Designing a helical minibinder against a bacterial phosphopantetheine adenylyltransferase

A phenylalanine on one helix of phosphopantetheine adenylyltransferase, an enzyme of coenzyme A biosynthesis, sat cradled between two helices of the starting 81-residue minibinder. The target came from an unclassified gammaproteobacterium. All structures, and all verdicts on whether a change helped, hurt or preserved binding, were computed rather than measured.

Target sequence: MKEKAMYPGSFDPFTKGHEDIVRRISNFFSEVIISVVDKPNKKILFSTKERVEMIESIFDDLPKIKVISYKGLTASFAKNNNISVMIRGIRSISDYEYEYDLAALNKQIAPNIETIFLSTSEKYKSISSSHVKELALLDGDVSKFLHPTVASKLVEKLGQINEN

Starting binder sequence: NDDDDELRAKYFSIYEGLVLLLRLFKERAEEVDDDDNEKVLEDVIEFFNDVREIFEKELGVNDPEDEVRRRFDEEVERVRQ

Computed backbone of the complex, before any changes:
Amino acid sequence: MKEKAMYPGSFDPFTKGHEDIVRRISNFFSEVIISVVDKPNKKILFSTKERVEMIESIFDDLPKIKVISYKGLTASFAKNNNISVMIRGIRSISDYEYEYDLAALNKQIAPNIETIFLSTSEKYKSISSSHVKELALLDGDVSKFLHPTVASKLVEKLGQINEN
Amino acid sequence: NDDDDELRAKYFSIYEGLVLLLRLFKERAEEVDDDDNEKVLEDVIEFFNDVREIFEKELGVNDPEDEVRRRFDEEVERVRQ
Repeated sequence: MKEKAMYPGSFDPFTKGHEDIVRRISNFFSEVIISVVDKPNKKILFSTKERVEMIESIFDDLPKIKVISYKGLTASFAKNNNISVMIRGIRSISDYEYEYDLAALNKQIAPNIETIFLSTSEKYKSISSSHVKELALLDGDVSKFLHPTVASKLVEKLGQINEN
Repeated sequence: NDDDDELRAKYFSIYEGLVLLLRLFKERAEEVDDDDNEKVLEDVIEFFNDVREIFEKELGVNDPEDEVRRRFDEEVERVRQ
């Protein structure tokens, strides 16, 4: 298997749904690059460094999984890193419509890249990073949706923000 | 009609991505012949079913013989040989 894939996203934070997709696709590629977007105008809870480090800790059992942050156009990053496949997760038709349009734009920039749209397994289908953050703010249990390290970091981070 | 054709083309695009995964699975199976190959194939089938369920739930698809589903099943059988 010679193909390299990327899995781009904000991952703020990385969820068990994201982990599910990465572990299942790892069998199809020589390398999977979890590509953490460094985008300054987003409402981001965790710094880029924090997001990269948390994801790295989840996949220390799988050496073919790399975690890299990037700035700028996702398609340019893919082209510059010899990535042939981009993996995008969808949970709804509206997700897909947005991702389909974005993939068309990316194809104009990097014509050799193919975008594959996947959904997480039913167990994790209703969970987004935003929903998990909201659940944690309401003192809900996030352990079903996050790796233990990520869950701990989320609770700690939200406690720091609310101290005023 | 034109909206239906556009939505069908978008659904078919998902199928094309999953066919690429099936081809990558075939490469793996040619390099490694073990029991894990069946699990990897099942992951592709599960990916397809998960995405199909999104479309069925939100579009109210009433056609029990979805052309995309039939073509995907044919590709799966071809890969299994």

That phenylalanine was target Phe28. From there the site ran across the enzyme's Ile116 and Leu118 to Ile93, Tyr96 and Tyr100, with its Arg24 and Lys125 alongside. Binder helices 1 and 2 covered this surface. Each step changed the parent sequence, meaning the best binder so far, and was compared with it.

1. L21F+L24Y+I54L altered binder Leu21 and Leu24 in helix 1, both against target Phe28 and Phe29, and Ile54 in helix 2, against the target's Ile90 to Ile93 and Lys125. Predicted binding was weaker, and the variant was dropped. No reliable pose emerged. The new rings may have crowded the target's phenylalanines, or leucine may have fitted less well than the branched isoleucine.

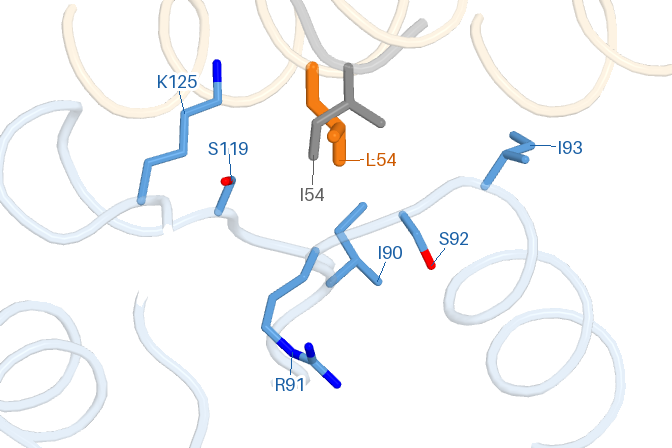
I54L beside target Ile90, Ile93 and Lys125, with the old side chain gray, the new one orange and target residues blue. Dashes in these pictures mark polar contacts in a single prediction; the description keeps to bonds found in a majority of the models.

2. N1D+D63E+P64S changed the binder's N-terminus and two positions in helix 3, none in steady contact with the enzyme. The combination was predicted to be tolerated, but the parent sequence was kept. The replacements also stayed clear of the target, which probably explains the indifference.

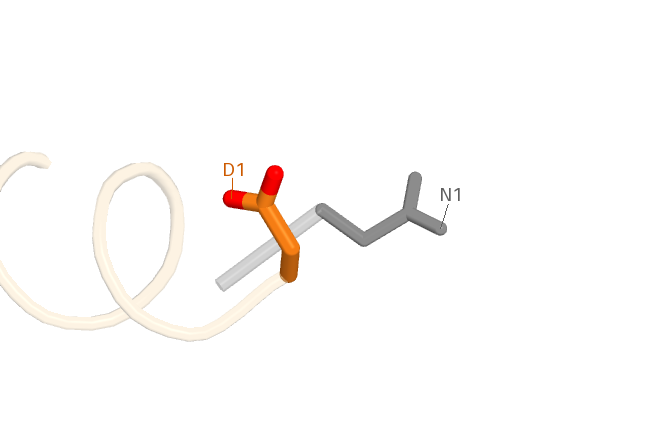
N1D, with no target residue close enough to be drawn.

3. K10Y+L24K+D50T replaced binder Lys10, which lay on target Tyr96 and Tyr100, Leu24 at the target's phenylalanine pair, and Asp50, which grazed its Arg24 and the loop from Ser119 to Lys125. This variant underperformed badly in silico and was discarded. It could not be placed with confidence. Putting a charged lysine against aromatic rings, where leucine had been, was one plausible cost.

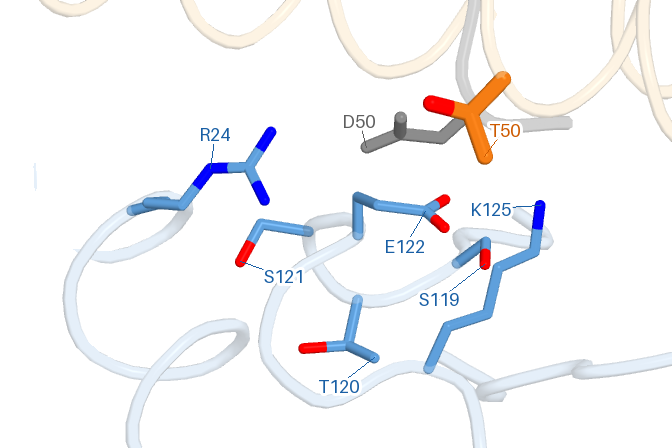
D50T, overlaid on the parent's pose, near target Arg24, Ser119 and Lys125.

4. In F25Y+E53K+D66L, binder Phe25 had touched target Phe28, Glu53 had paired with target Lys125 while lying near Glu122, and Asp66 had no stable partner. Predicted binding became much weaker, so the parent stood. With no dependable pose to inspect, I suspect the charge reversal, which would turn the attraction to Lys125 into repulsion.

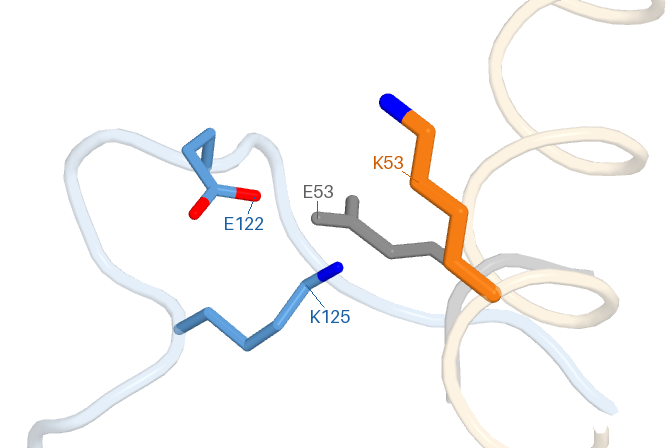
E53K with target Glu122 and Lys125.

5. L21M+D43E+V51H involved binder Leu21, on target Phe28, Phe29 and Ile116; Asp43, salt-bridged to target Arg24; and Val51, on target Ile90 and Leu118. The set was predicted to be severely damaging and was rejected. The binding mode became uncertain. A polar histidine would suit that aliphatic patch poorly, though the longer acid or flexible methionine could also have contributed.

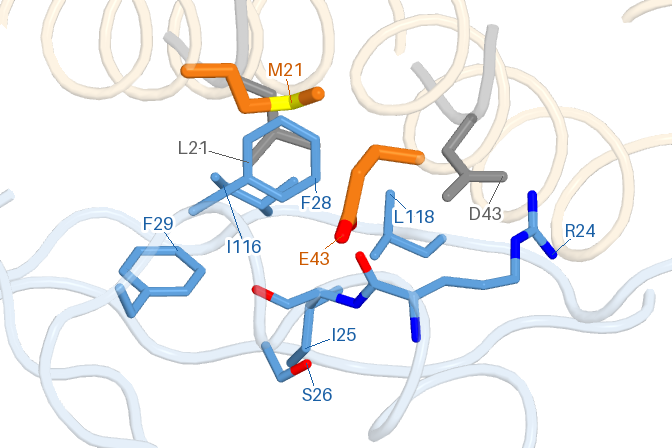
L21M and D43E, overlaid on the parent's pose, with target Arg24, Phe28, Phe29 and Ile116.

6. E16R+F25Y+D50G changed binder Glu16, which had no persistent contact, Phe25 on target Phe28, and Asp50 beside the target's Ser119 loop. The variant outperformed the parent in silico and replaced it. Arg16 found no steady partner, Tyr25 only brushed Phe28, Gly50 just reached Ser119, and binder Glu58 lost its hydrogen bond to the backbone of target Ile93. These contacts did not explain the gain. Tyr25 was evidently acceptable, however, which shifted suspicion in step 4 toward the other changes.

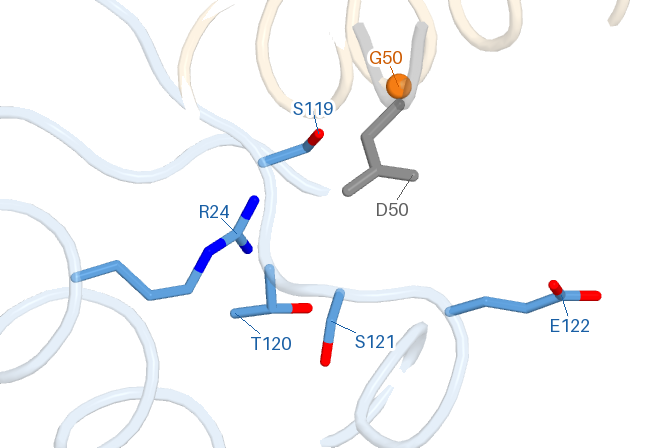
D50G beside target Arg24 and Ser119 to Glu122.

7. R16Y+V44T exchanged the still unpartnered binder Arg16, along with Val44, which rested on target Phe28. Weaker predicted binding ruled the pair out. Tyr16 made no lasting contact, and both Thr44 and binder Leu24 loosened their hold on Phe28. Binder Tyr25 settled onto that ring, Leu24 reached target Glu3 and the Glu58 hydrogen bond returned, apparently without compensating. Threonine's hydroxyl may have been a poor substitute for a methyl group against the ring.

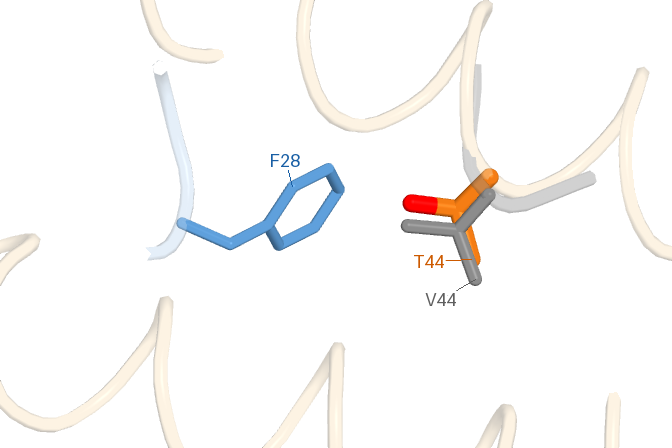
V44T next to target Phe28.

8. D43K+F47Y acted on two binder neighbors of target Arg24: Asp43 formed a salt bridge with it, and Phe47 packed against it and the enzyme's Ile25 and Leu118. Predicted binding was far weaker, and neither change was kept. No convincing complex was obtained. Lysine would face a like charge, while tyrosine would push a hydroxyl into largely nonpolar surroundings.

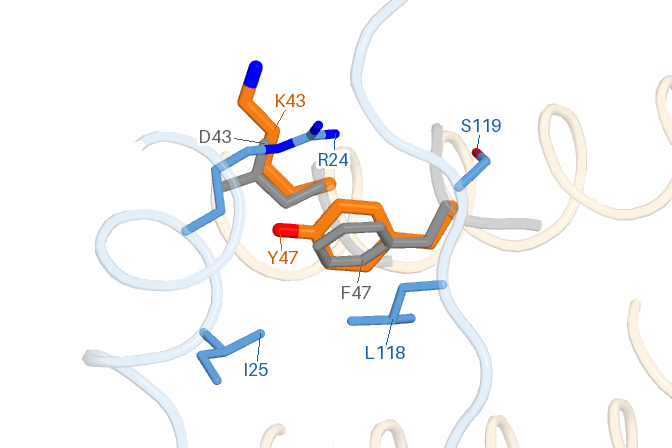
F47Y and D43K with target Arg24, Ile25 and Leu118.

9. D36N+D73N neutralized binder aspartates in helices 2 and 3, neither of which engaged the target steadily. The pair was predicted to be advantageous and was carried forward. The asparagines made no regular contacts either, so the interface offered no explanation. Reducing the charge of this very acidic binder may have helped.

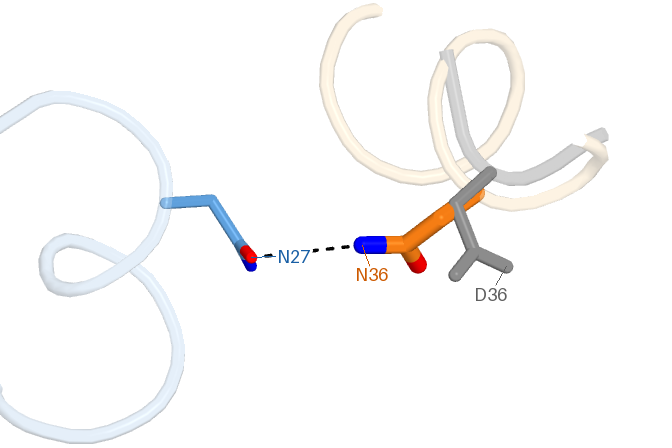
D36N near target Asn27.

10. R28K+D43A replaced binder Arg28, which lay against target Met1 and Asn27, and Asp43, which held target Arg24 through a salt bridge and a backbone hydrogen bond. In silico the variant fell far below the parent, which was retained. Its pose was unresolved. Alanine cannot pair with arginine, making the lost acid the likelier cause, although R28K was never tested alone.

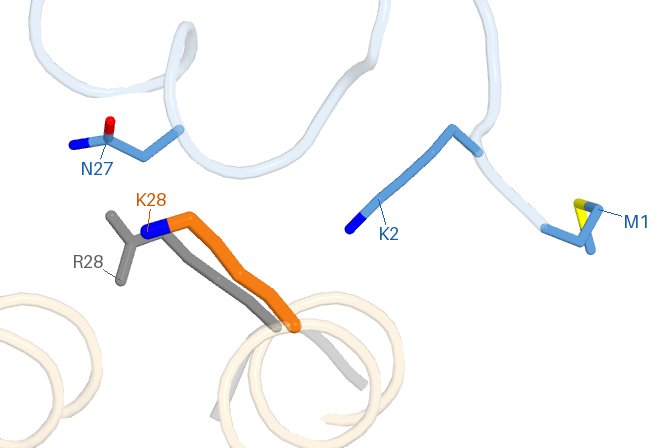
R28K with target Met1, Lys2 and Asn27.

11. A9V+G50A enlarged two small binder residues, Ala9 at the fringe of target Tyr100 and Gly50 just within reach of target Ser119 and Lys125. These modest additions were predicted to be highly damaging and were abandoned. There was no trustworthy pose to show why. Simple crowding at position 50 seemed doubtful, since aspartate had fitted there originally; valine, a relatively poor helix former, may have disturbed helix 1.

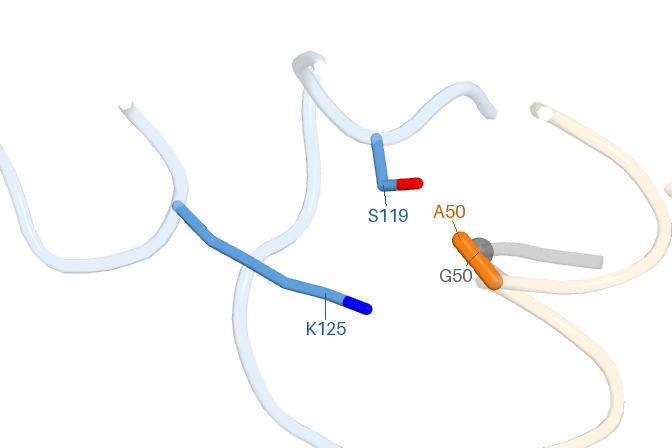
G50A, overlaid on the parent's pose, near target Ser119 and Lys125.

12. L59F+D63E changed binder Leu59 at the end of helix 2 and Asp63 in helix 3, both without steady target contacts. Predicted binding was stronger, making this the new parent. Phe59 now packed against target Ile93, while binder Lys10 gained a salt bridge to target Glu97 and Ile14 contacted target Phe117. Glu63 remained unengaged and had been part of the neutral step 2, so added hydrophobic cover on Ile93 was the more plausible source.

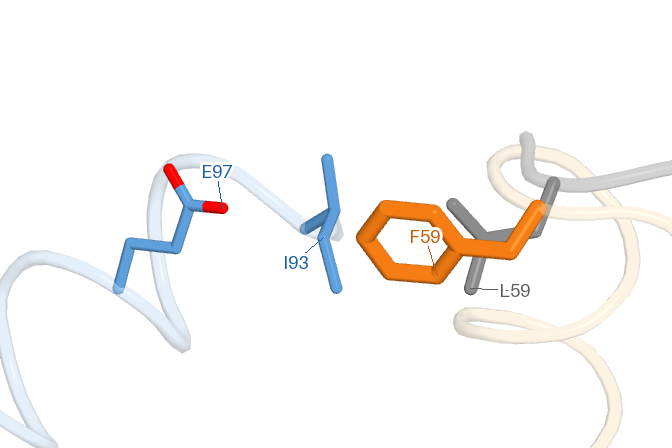
L59F with target Ile93 and Glu97.

13. S13F+G50D replaced binder Ser13, which hydrogen-bonded to target Tyr96 and touched Tyr100, and restored aspartate in place of Gly50 near target Ser119. Predicted binding was essentially unchanged, and the parent stayed. Phe13 gave up the hydrogen bond but packed on target Tyr100, Ala103 and Phe117. Asp50 only skimmed the surface, and binder Val51 lost target Ile90. Gains and losses may have canceled; glycine at 50 was clearly not essential in the model.

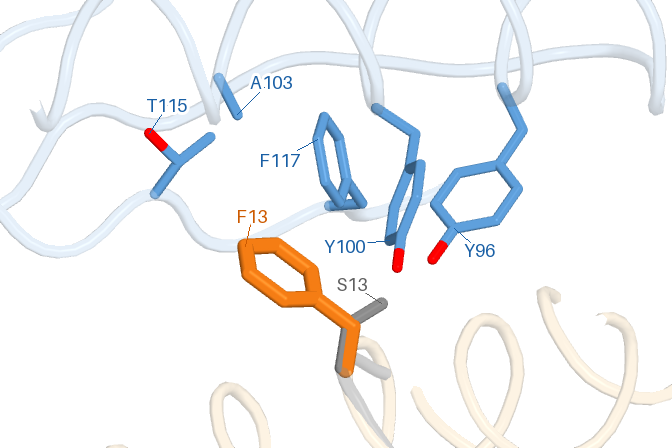
S13F among target Tyr96, Tyr100, Ala103 and Phe117.

14. V44A+R52M trimmed binder Val44, on target Phe28, and replaced Arg52, which had no consistent target partner. This design outperformed its parent in silico and was adopted. Ala44 still touched Phe28, binder Asp43 now packed on the ring too, and Leu24 reached target Glu3; Met52 stayed out of the interface. A small, nonpolar, helix-favoring residue may have let helix 2 sit more snugly, though Met52 could have helped indirectly.

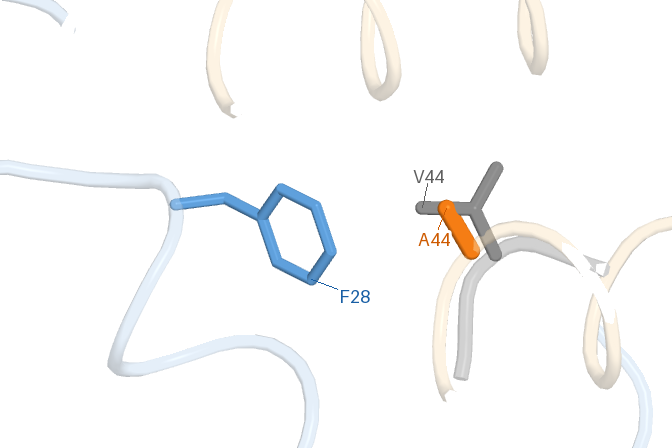
V44A against target Phe28.

15. V40Y+F55P altered binder Val40, on target Asn27 and Phe28, and Phe55, on target Ile93 and Tyr96. The variant underperformed by a wide margin in silico and went no further. It had no well-defined placement. Proline would both remove an aromatic contact and disrupt helix 2, and tyrosine may have been too bulky beside Phe28.

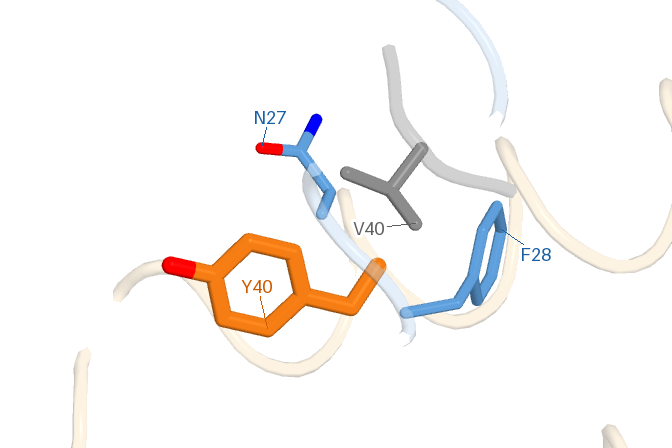
V40Y with target Asn27 and Phe28.

16. A44W+F47Q+F59N changed binder Ala44 at target Phe28, Phe47 at target Arg24, Ile25 and Leu118, and Phe59 at target Ile93. Predicted binding weakened sharply, leaving the parent in place. No credible pose was found. Tryptophan probably overfilled a space that suited alanine, while the two amides would cover hydrophobic surface poorly.

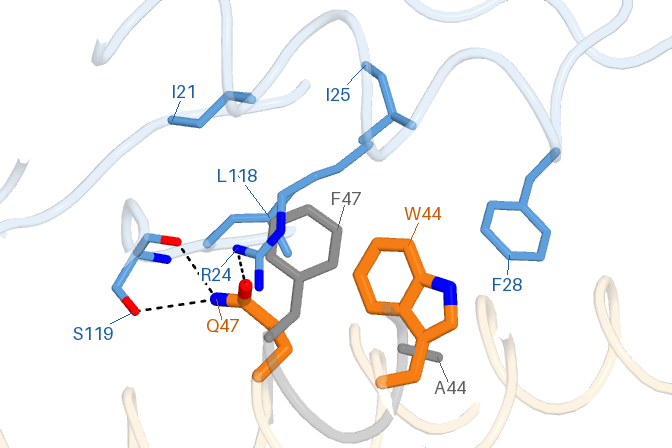
F47Q and A44W with target Arg24, Ile25, Phe28 and Leu118.

17. E53Y+F55M replaced binder Glu53, the partner of target Lys125, and Phe55, which lay across target Ile93 and Tyr96. The pair was predicted to be very damaging and was set aside. The complex could not be modelled reliably. As in step 4, the acid facing Lys125 was gone, but exchanging a rigid ring for methionine may have mattered as much.

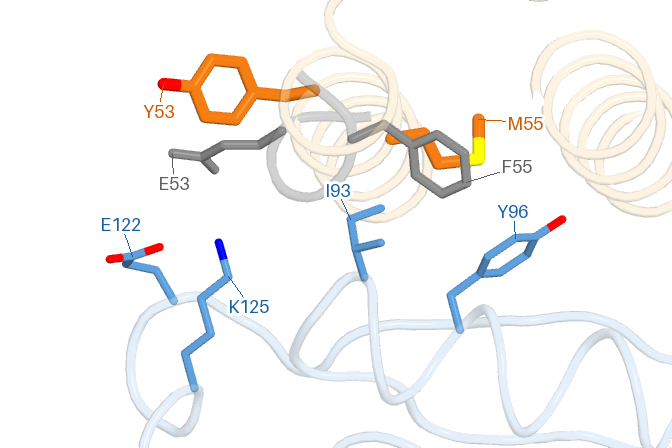
F55M and E53Y, overlaid on the parent's pose, with target Ile93, Tyr96, Glu122 and Lys125.

18. L18Y+F59L changed binder Leu18, by now on target Leu118, and reverted Phe59, on target Ile93. The variant performed about as well as the parent in silico and was not adopted. Tyr18 packed on target Ile116 and Leu118 and hydrogen-bonded to the Phe117 backbone. Leu59 still reached Ile93, suggesting that this contact did not require a ring. Binder Tyr25 and Glu58 regained interactions while Ser13, Ile14 and Leu20 lost some, perhaps an even trade.

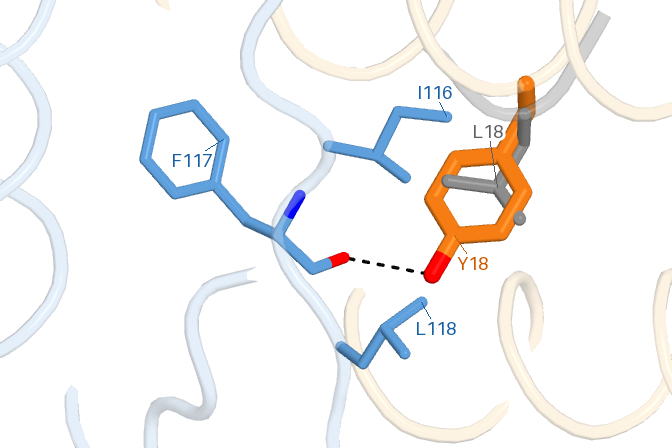
L18Y with target Ile116, Phe117 and Leu118.

The best design came from step 14 and carried E16R+F25Y+D36N+V44A+D50G+R52M+L59F+D63E+D73N. Its predicted binding was much stronger than that of the start, and its interface was modelled with confidence. In this final model, binder Arg16 formed a salt bridge with target Glu114.

Final binder sequence: NDDDDELRAKYFSIYRGLVLLLRLYKERAEEVDDDNNEKVLEDAIEFFNGVMEIFEKEFGVNEPEDEVRRRFNEEVERVRQ

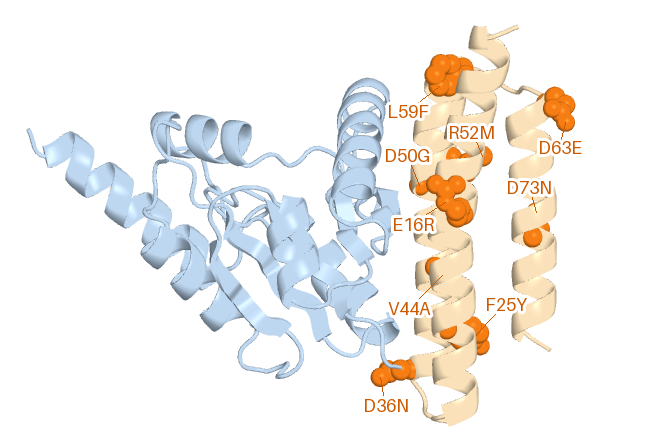
The final complex, with the target pale blue, the binder pale orange and side chains differing from the start as orange spheres.

The predictions favored a continuous hydrophobic face on the binder. Leu21, Leu24, Val40 and a small Ala44 surrounded target Phe28; Phe47 and Val51 covered the enzyme's Ile25, Ile90 and Leu118; and Ile54, Phe55 and phenylalanine or leucine at 59 enclosed its Ile93. Binder Lys10, Ser13 and Ile14 engaged the target's Tyr96 and Tyr100 region, with apparent room for aromatics at 13 and 18. At the rim, the models favored binder Asp43 and Glu46 opposite target Arg24, and Glu53 opposite target Lys125.

Because changes always came in groups, the individual preferences remain inferences. The predictions argued against removing or reversing the acids at binder positions 43 and 53, adding bulk around target Phe28, placing polar groups in the hydrophobic face, and putting proline within helix 2.